# Side-chain replacements in a minibinder against photosynthetic protein synthase I

The starting design was a helical minibinder of 84 residues, set against photosynthetic protein synthase I from Alphaproteobacteria, or possibly one domain of it. All structures and effects described here came from prediction, not measurement, and real binding may differ.

Target sequence: MVVLGAAFVQKGLSSKPAEVVLPEGCNARAFAEIGGPFSLVNQDNLAVTEKSFLGKPALIYFGFTYCPDICPLSLQTMRLALDEAKTVAGSKAGDIQPLLISLDPERDTPAALKAYVASAGFPENLQALTGSVEQVAAAAKAYKVGFRKSVPEGSAAKDYLIDHTSIFYLVDRQGKLSTFFSADPDPKVMGQCLAALSKNGL

Starting binder sequence: MSKSGRKLTAEELLAQQKLDDHMKIFGRKNPEIKKLIEILKEANIERDPKIIQQAKDQYNKLLKDEELIAEPKDFFEFIIKELQ

The predicted pose of the binder on its target:
Amino acid sequence: MVVLGAAFVQKGLSSKPAEVVLPEGCNARAFAEIGGPFSLVNQDNLAVTEKSFLGKPALIYFGFTYCPDICPLSLQTMRLALDEAKTVAGSKAGDIQPLLISLDPERDTPAALKAYVASAGFPENLQALTGSVEQVAAAAKAYKVGFRKSVPEGSAAKDYLIDHTSIFYLVDRQGKLSTFFSADPDPKVMGQCLAALSKNGL
Amino acid sequence: MSKSGRKLTAEELLAQQKLDDHMKIFGRKNPEIKKLIEILKEANIERDPKIIQQAKDQYNKLLKDEELIAEPKDFFEFIIKELQ
């Protein structure tokens, strides 16, 4: 039992376990029927598919640029969790590709997404994906993401919002779902989970 | 007070979160979809064959109204399959 990293753990025991007890999702399991192929366009107007991201794990969030609160908060959480994962696991965690998949193709053009991914507090290497209405719907269907336009009372139809599933999906280097995180995870806990999973070969 | 008390698997936790999201998206304005989602949430926790059968019966009822169920249909089939 080595006290090296353990001296900074809050428990301070002379005991063994190098690893913290993590949320259920950190013991990643195959989710055979969630995830799958997609065909989309990124913020630089380049065609991408799930194959474009093979060889590296990805952390995927479905949202849209007109989302007032939960989407920007979720992307900031993603950045903080990725930073924490790098702190804990070093270069082993550095390959996780953050992805935003738009549910709002009619407003989220590649140009709109390019401006959006530059927002302060978002992951620096965030890629954002859009496409046709059909392409976006197919990607959402592969991940079992429900979504629907809604017009808030008193708003014009053009100012619609999208009610949607708000989950982070972690896929491995083969594009298979490894785990998920709920909409408002503690970014430190999420980052420690990402680090642990990266050490086990995402 | 929950009668189950058991820990949910990662897959069951994901299903519960997706059911909560589909409630917000599709259940607010449709009592029959709301009813199906409530039964599915209970079946996901309890795994009682009687409750699972109630979910199948409610789903089959909704299938007769194809316009109503069209958007969430694939998700409901996925969840019912996972309960079996």

The binder met the target mainly through helices 1 and 4. Near the start of helix 1, Leu13 and Leu14 lay against a hydrophobic patch formed by target Phe31, Ile34, Ile167 and Phe180. Further along, binder Lys18 and Asp21 hydrogen-bonded to the target's backbone, and Ile25 rested among target Gly146, Phe147, Asp163 and His164. Helix 4 placed Phe78 against target Glu33, Ile34 and Lys144. Salt bridges joined binder Glu11, Arg28, Glu71 and Asp74 to target Arg29, Asp163, Arg148 and Lys141, respectively.

Each step was made on the baseline, the best design up to that point, and compared with it.

## The binder's loops and the face of helix 4

Step 1, R28Q, was predicted to diminish binding. Binder Arg28, in the loop after helix 1, had formed a salt bridge with target Asp163, whereas glutamine made no lasting contact. Glutamine is long and polar but uncharged, so the loss of charge pairing was the likely cost. Arg28 stayed.

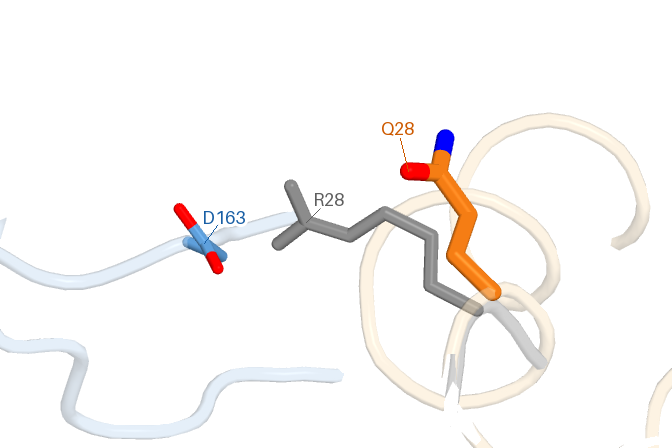
R28Q beside target Asp163, with the old side chain in gray, the new one in orange and target residues in blue. Only one of the repeated predictions is pictured each time, with dashes for its possible hydrogen bonds; only those that persist from model to model count as bonds in the text.

With L8E/E71M in step 2, computed binding went down sharply. Binder Leu8, in a loop, had made no regular contact with the target, while Glu71 in helix 4 had paired with target Arg148. The variant could not be placed reliably on the target. Methionine cannot keep that salt bridge, but a charge at position 8 might also have disturbed the binder's own structure. Neither replacement was kept.

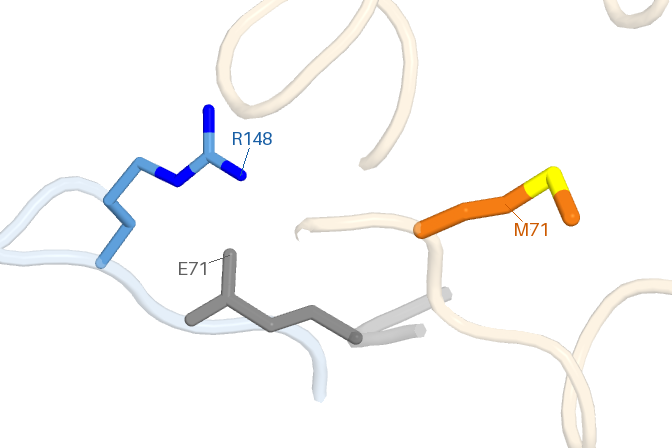
E71M near target Arg148, with the variant laid onto the earlier design's pose.

Step 3 introduced Q16M/F78W, which was expected to help. Binder position 16, in helix 1, stayed clear of the target as either residue. In helix 4, Trp78 kept the phenylalanine's contacts with target Ile34 and Lys144 but not with Glu33. Binder Ala10 gained contact with target Arg29, while Leu13 and Leu14 lost some of their hydrophobic contacts. The broader indole ring may have covered Ile34 and the hydrocarbon stem of Lys144 better, though the contacts did not clearly explain the gain and Met16 could have contributed indirectly. Both replacements entered the baseline.

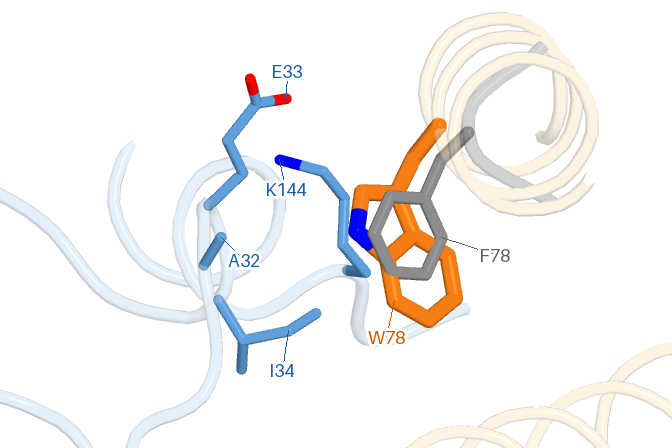
F78W with target Ala32, Glu33, Ile34 and Lys144.

## Helix 1 along the target's strands, and its neighbours in helix 4

Predicted binding was much weaker for Q17L/D74E in step 4. Binder Gln17, in helix 1, had lain against target Ile167, and Asp74, in helix 4, had formed a close salt bridge with target Lys141. The variant had no dependable binding position. Both changes looked mild, since leucine usually suits an isoleucine neighbour and glutamate keeps the negative charge. The longer acid may have been misaligned with Lys141, or position 17 may have needed its polar tip. The baseline was retained.

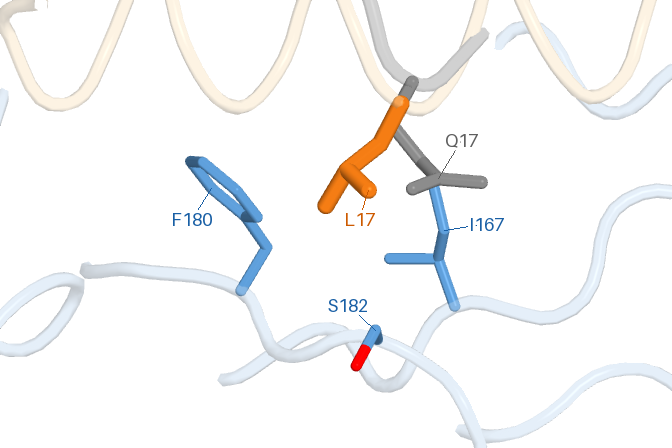
Q17L with target Ile167, Phe180 and Ser182.

Step 5, I25A/D74E, was predicted to be strongly deleterious. Binder Ile25 had occupied the spot between target Gly146, Phe147, Asp163 and His164, and alanine would leave much of that space empty. How the variant sat was uncertain, and it was dropped. Because D74E again accompanied another change, its own effect remained unknown.

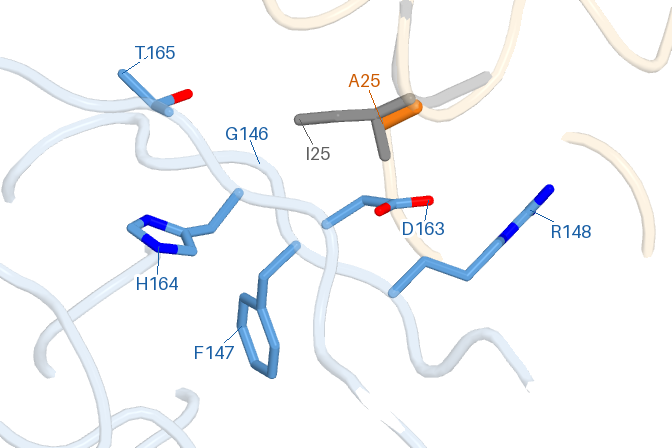
I25A near target Gly146, Phe147, Asp163 and His164, with the variant laid onto the earlier design's pose.

In step 6, I25H/D74Q was expected to hurt considerably. Histidine put a flat, polar ring where the binder's isoleucine had fitted against the target's strands, and glutamine removed the charge that had paired with target Lys141. Either could explain why no convincing complex emerged. The baseline kept Ile25 and Asp74.

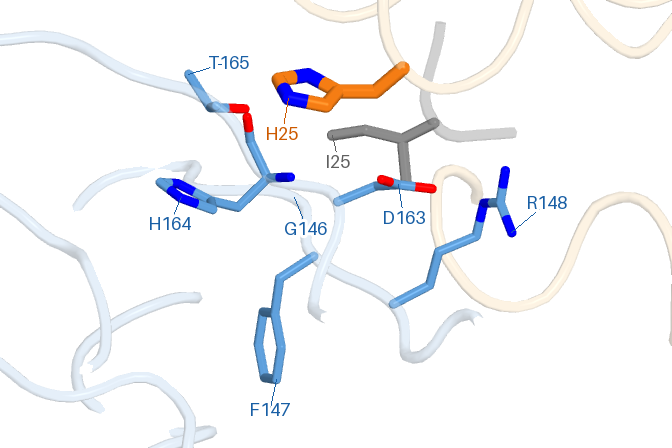
I25H with target Gly146, Phe147, Asp163 and His164.

For step 7, L14W/I25T, computed binding fell steeply. Binder Leu14 had touched target Phe31 and Phe180, and tryptophan may have been too bulky there. Threonine branches like isoleucine but is smaller and more polar, so it would offer target Phe147 and its neighbours less hydrophobic surface. With the variant's placement in doubt, these remained inferences, and the pair was set aside.

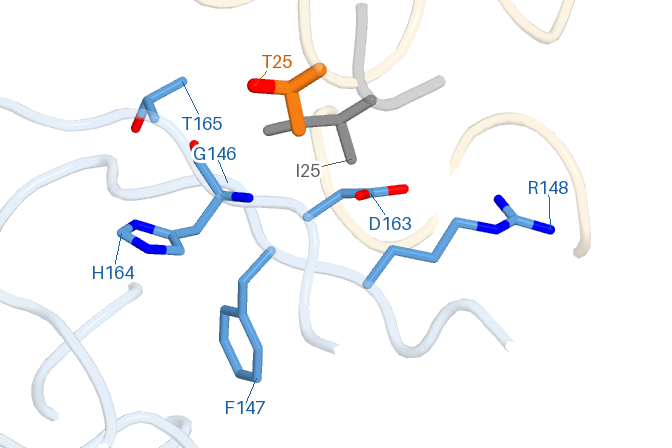
I25T with target Gly146, Phe147, Asp163 and His164.

I25M/W78Y, in step 8, was predicted to diminish binding greatly. Methionine kept binder position 25 hydrophobic but exchanged a compact branch for a flexible chain. Tyrosine kept position 78 aromatic but offered target Ile34 and Lys144 a smaller ring with a hydroxyl. Again the binder found no well-defined position, suggesting that at least one site needed a particular shape as well as the general chemistry. Neither change was adopted.

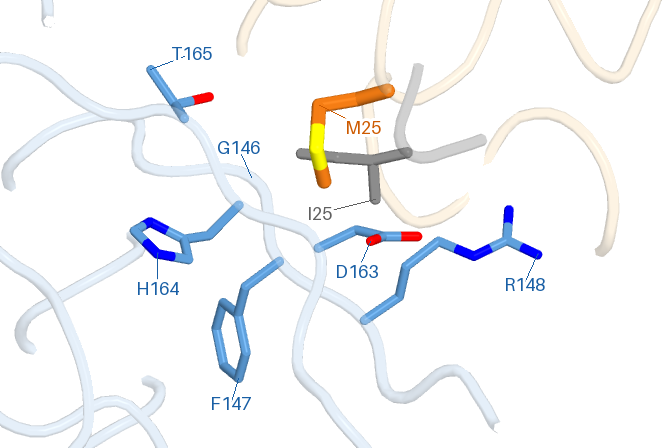
I25M with target Gly146, Phe147, Asp163 and His164.

## Around the target's Phe31 and Lys144 loops

Step 9 made A10G/E82Q, and predicted binding was stronger. Binder Ala10, early in helix 1, had pressed against target Asn27, Arg29 and Phe31, whereas glycine only grazed Phe31 and Phe180. Binder Glu11 gave up its salt bridge with target Arg29 and hydrogen-bonded to the backbone of Ala32, and binder Leu13 regained target Phe180. Removing the methyl group may have let the helix settle differently.

Binder position 82, in helix 4, only brushed target Ala32 before and after. However, Glu82 had been close to target Glu33 in the starting design, so the neutral amide may have eased a repulsion. The two effects could not be separated, and both replacements were carried forward.

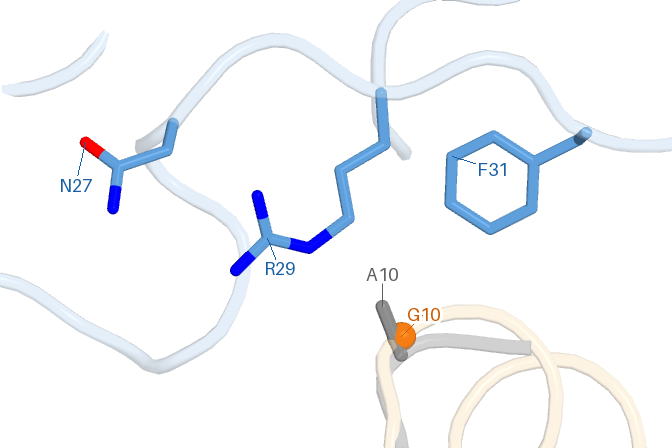
A10G with target Asn27, Arg29 and Phe31.

W78N alone, in step 10, sent computed binding far down. In this baseline, binder Trp78 had lain against target Glu33, Ile34 and Lys144 and hydrogen-bonded to the backbone of Ala32. Asparagine can also donate a hydrogen bond, but it is much shorter and has little nonpolar surface. The variant could not be docked with any certainty, which pointed to the large ring as an anchor. Trp78 remained.

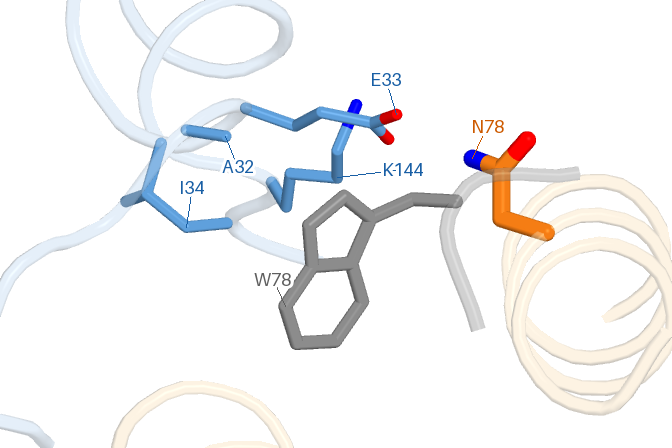
W78N with target Ala32, Glu33, Ile34 and Lys144.

Step 11, K18L, was predicted to be beneficial. Binder Lys18, midway along helix 1, had hydrogen-bonded to target Tyr169 and to the backbone of Tyr143 and Lys144. Leucine gave up those bonds and made nonpolar contact with target Lys144 and Ile167. Elsewhere, binder Glu11 and Trp78 lost their bonds to target Ala32, and binder Lys81 lost contact with target Glu33.

The design thus improved while shedding hydrogen bonds. Burying a charged amine beside another lysine may have cost more than its bonds repaid, while leucine could fill the space without that penalty. Leu18 joined the baseline.

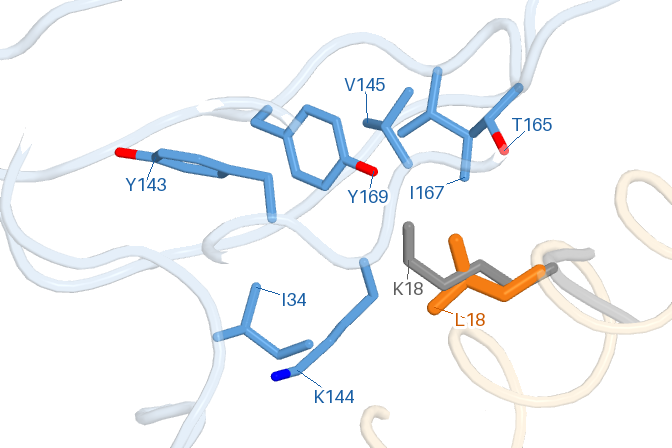
K18L with target Tyr143, Lys144, Ile167 and Tyr169.

## Helix 1 over the Phe180 and Ile167 patch

In step 12, L13I/L18V was expected to hurt a great deal. Binder position 13 still touched target Phe180, but Val18 scarcely reached target Lys144 and Ile167, which leucine had covered. The shorter side chain probably left a gap. Both new residues also branch at the beta carbon, which suits a helix less well than leucine does. Both leucines were kept.

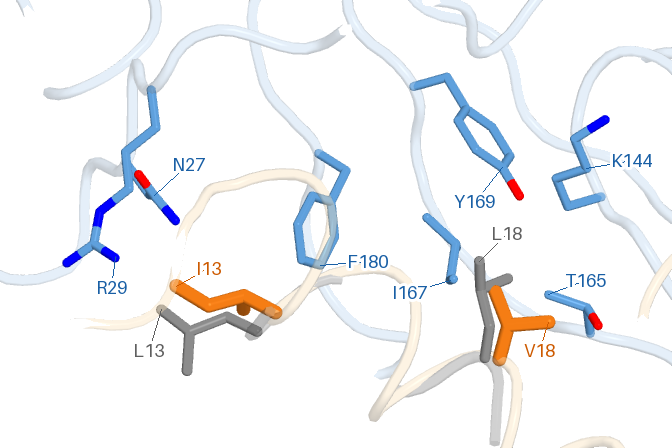
L18V and L13I with target Lys144, Ile167 and Phe180.

Predicted binding was far weaker with G10A/I25H in step 13. The restored binder Ala10 touched target Arg29. Binder His25 hydrogen-bonded to the backbone of target His164 and lay against His164 and Thr165, leaving the isoleucine's contacts with Gly146, Phe147 and Asp163.

New contacts appeared, including a salt bridge from binder Lys29 to target Asp163, but binder Leu13, Gln17 and Leu18 lost target Phe180, Ile167 and Lys144, respectively. The gains apparently did not make up for the poorer seating of helix 1, and the pair was discarded.

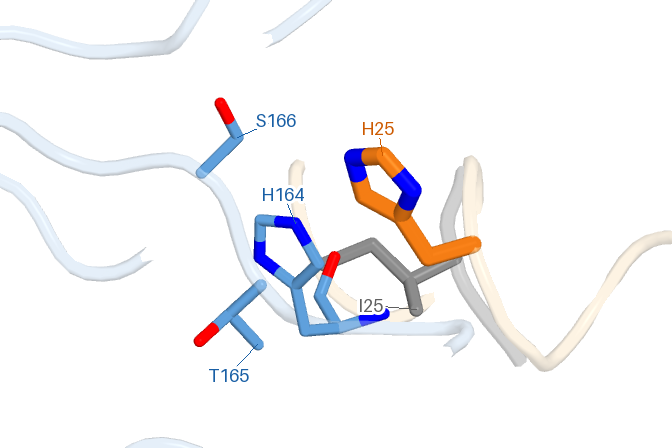
I25H with target His164, Thr165 and Ser166, with the old binder laid onto the new pose.

Step 14, L14D/D74T, was predicted to be highly deleterious. Binder Asp14 formed a salt bridge with target Arg29, but it lost the leucine's contact with Ile34 and put a charge against Phe31 and Phe180. Binder Thr74 still touched target Lys141 but could not form the salt bridge. The binder shifted, bringing Gln17 and Leu18 onto target Phe180 and taking Leu13 off it. The charge on a hydrophobic patch and the lost ion pair were both plausible causes. The baseline stood.

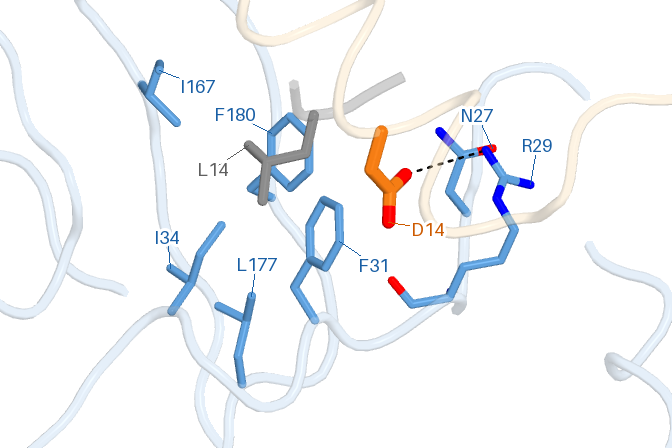
L14D with target Arg29, Phe31, Ile34 and Phe180.

With L13F/L18I in step 15, computed binding went down. Binder Phe13 kept the contact with target Phe180, while Ile18 touched target Lys144 but no longer Ile167. Binder Gln17 also moved from target Ile167 to Phe180. As with valine, branching close to the backbone may have reduced the reach of position 18, although the larger ring at position 13 could have shared the blame. These replacements were not kept.

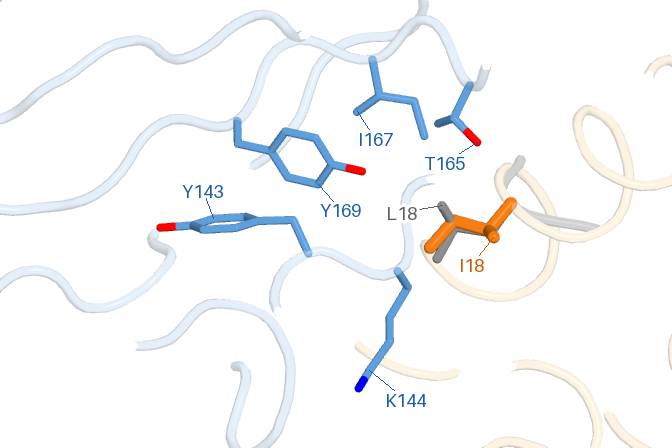
L18I with target Lys144, Ile167 and Tyr169.

## The resulting complex

The best design was the one from step 11, carrying A10G/Q16M/K18L/F78W/E82Q. Its predicted binding was much stronger than that of the starting design, and its interface was modelled with confidence. In the final model, target Glu33 formed a salt bridge with binder Lys81 and a hydrogen bond with Gln82.

Final binder sequence: MSKSGRKLTGEELLAMQLLDDHMKIFGRKNPEIKKLIEILKEANIERDPKIIQQAKDQYNKLLKDEELIAEPKDFFEWIIKQLQ

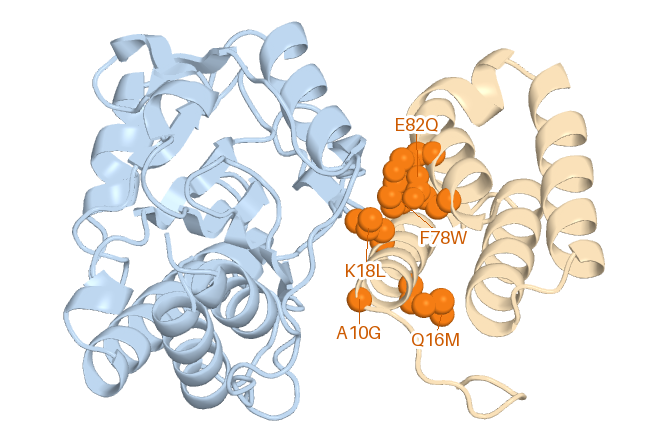
The whole final complex, with the target in pale blue, the binder in pale orange and the side chains that differ from the start as orange spheres.

## What this target wants from a binder

The predictions favored a hydrophobic stripe along binder helix 1: leucines at 13 and 14 over target Phe180, Phe31 and Ile34, leucine at 18 against target Lys144 and Ile167, and isoleucine at 25 beside target Phe147 and His164. On helix 4, they favored tryptophan at 78 over target Ile34 and Lys144. Single replacements supported Leu18 and Trp78 directly. Every variant that altered Ile25 fared far worse, though each also carried a second change.

Around this core, the favored design kept binder Asp21 bonded to the backbone of target Ser166, and Glu71 and Asp74 paired with target Arg148 and Lys141. Arginine was preferred to glutamine at binder position 28, although its salt bridge was not a steady feature of the final model. Glycine at 10 and a neutral amide at 82, near target Glu33, were favored as a pair.

The predictions argued against charges within the hydrophobic stripe, a small polar residue at 78 and, less directly, beta-branched residues at 18 or changes to the acids at 71 and 74. New hydrogen bonds and salt bridges did not rescue variants in which the hydrophobic side chains had lost their fit.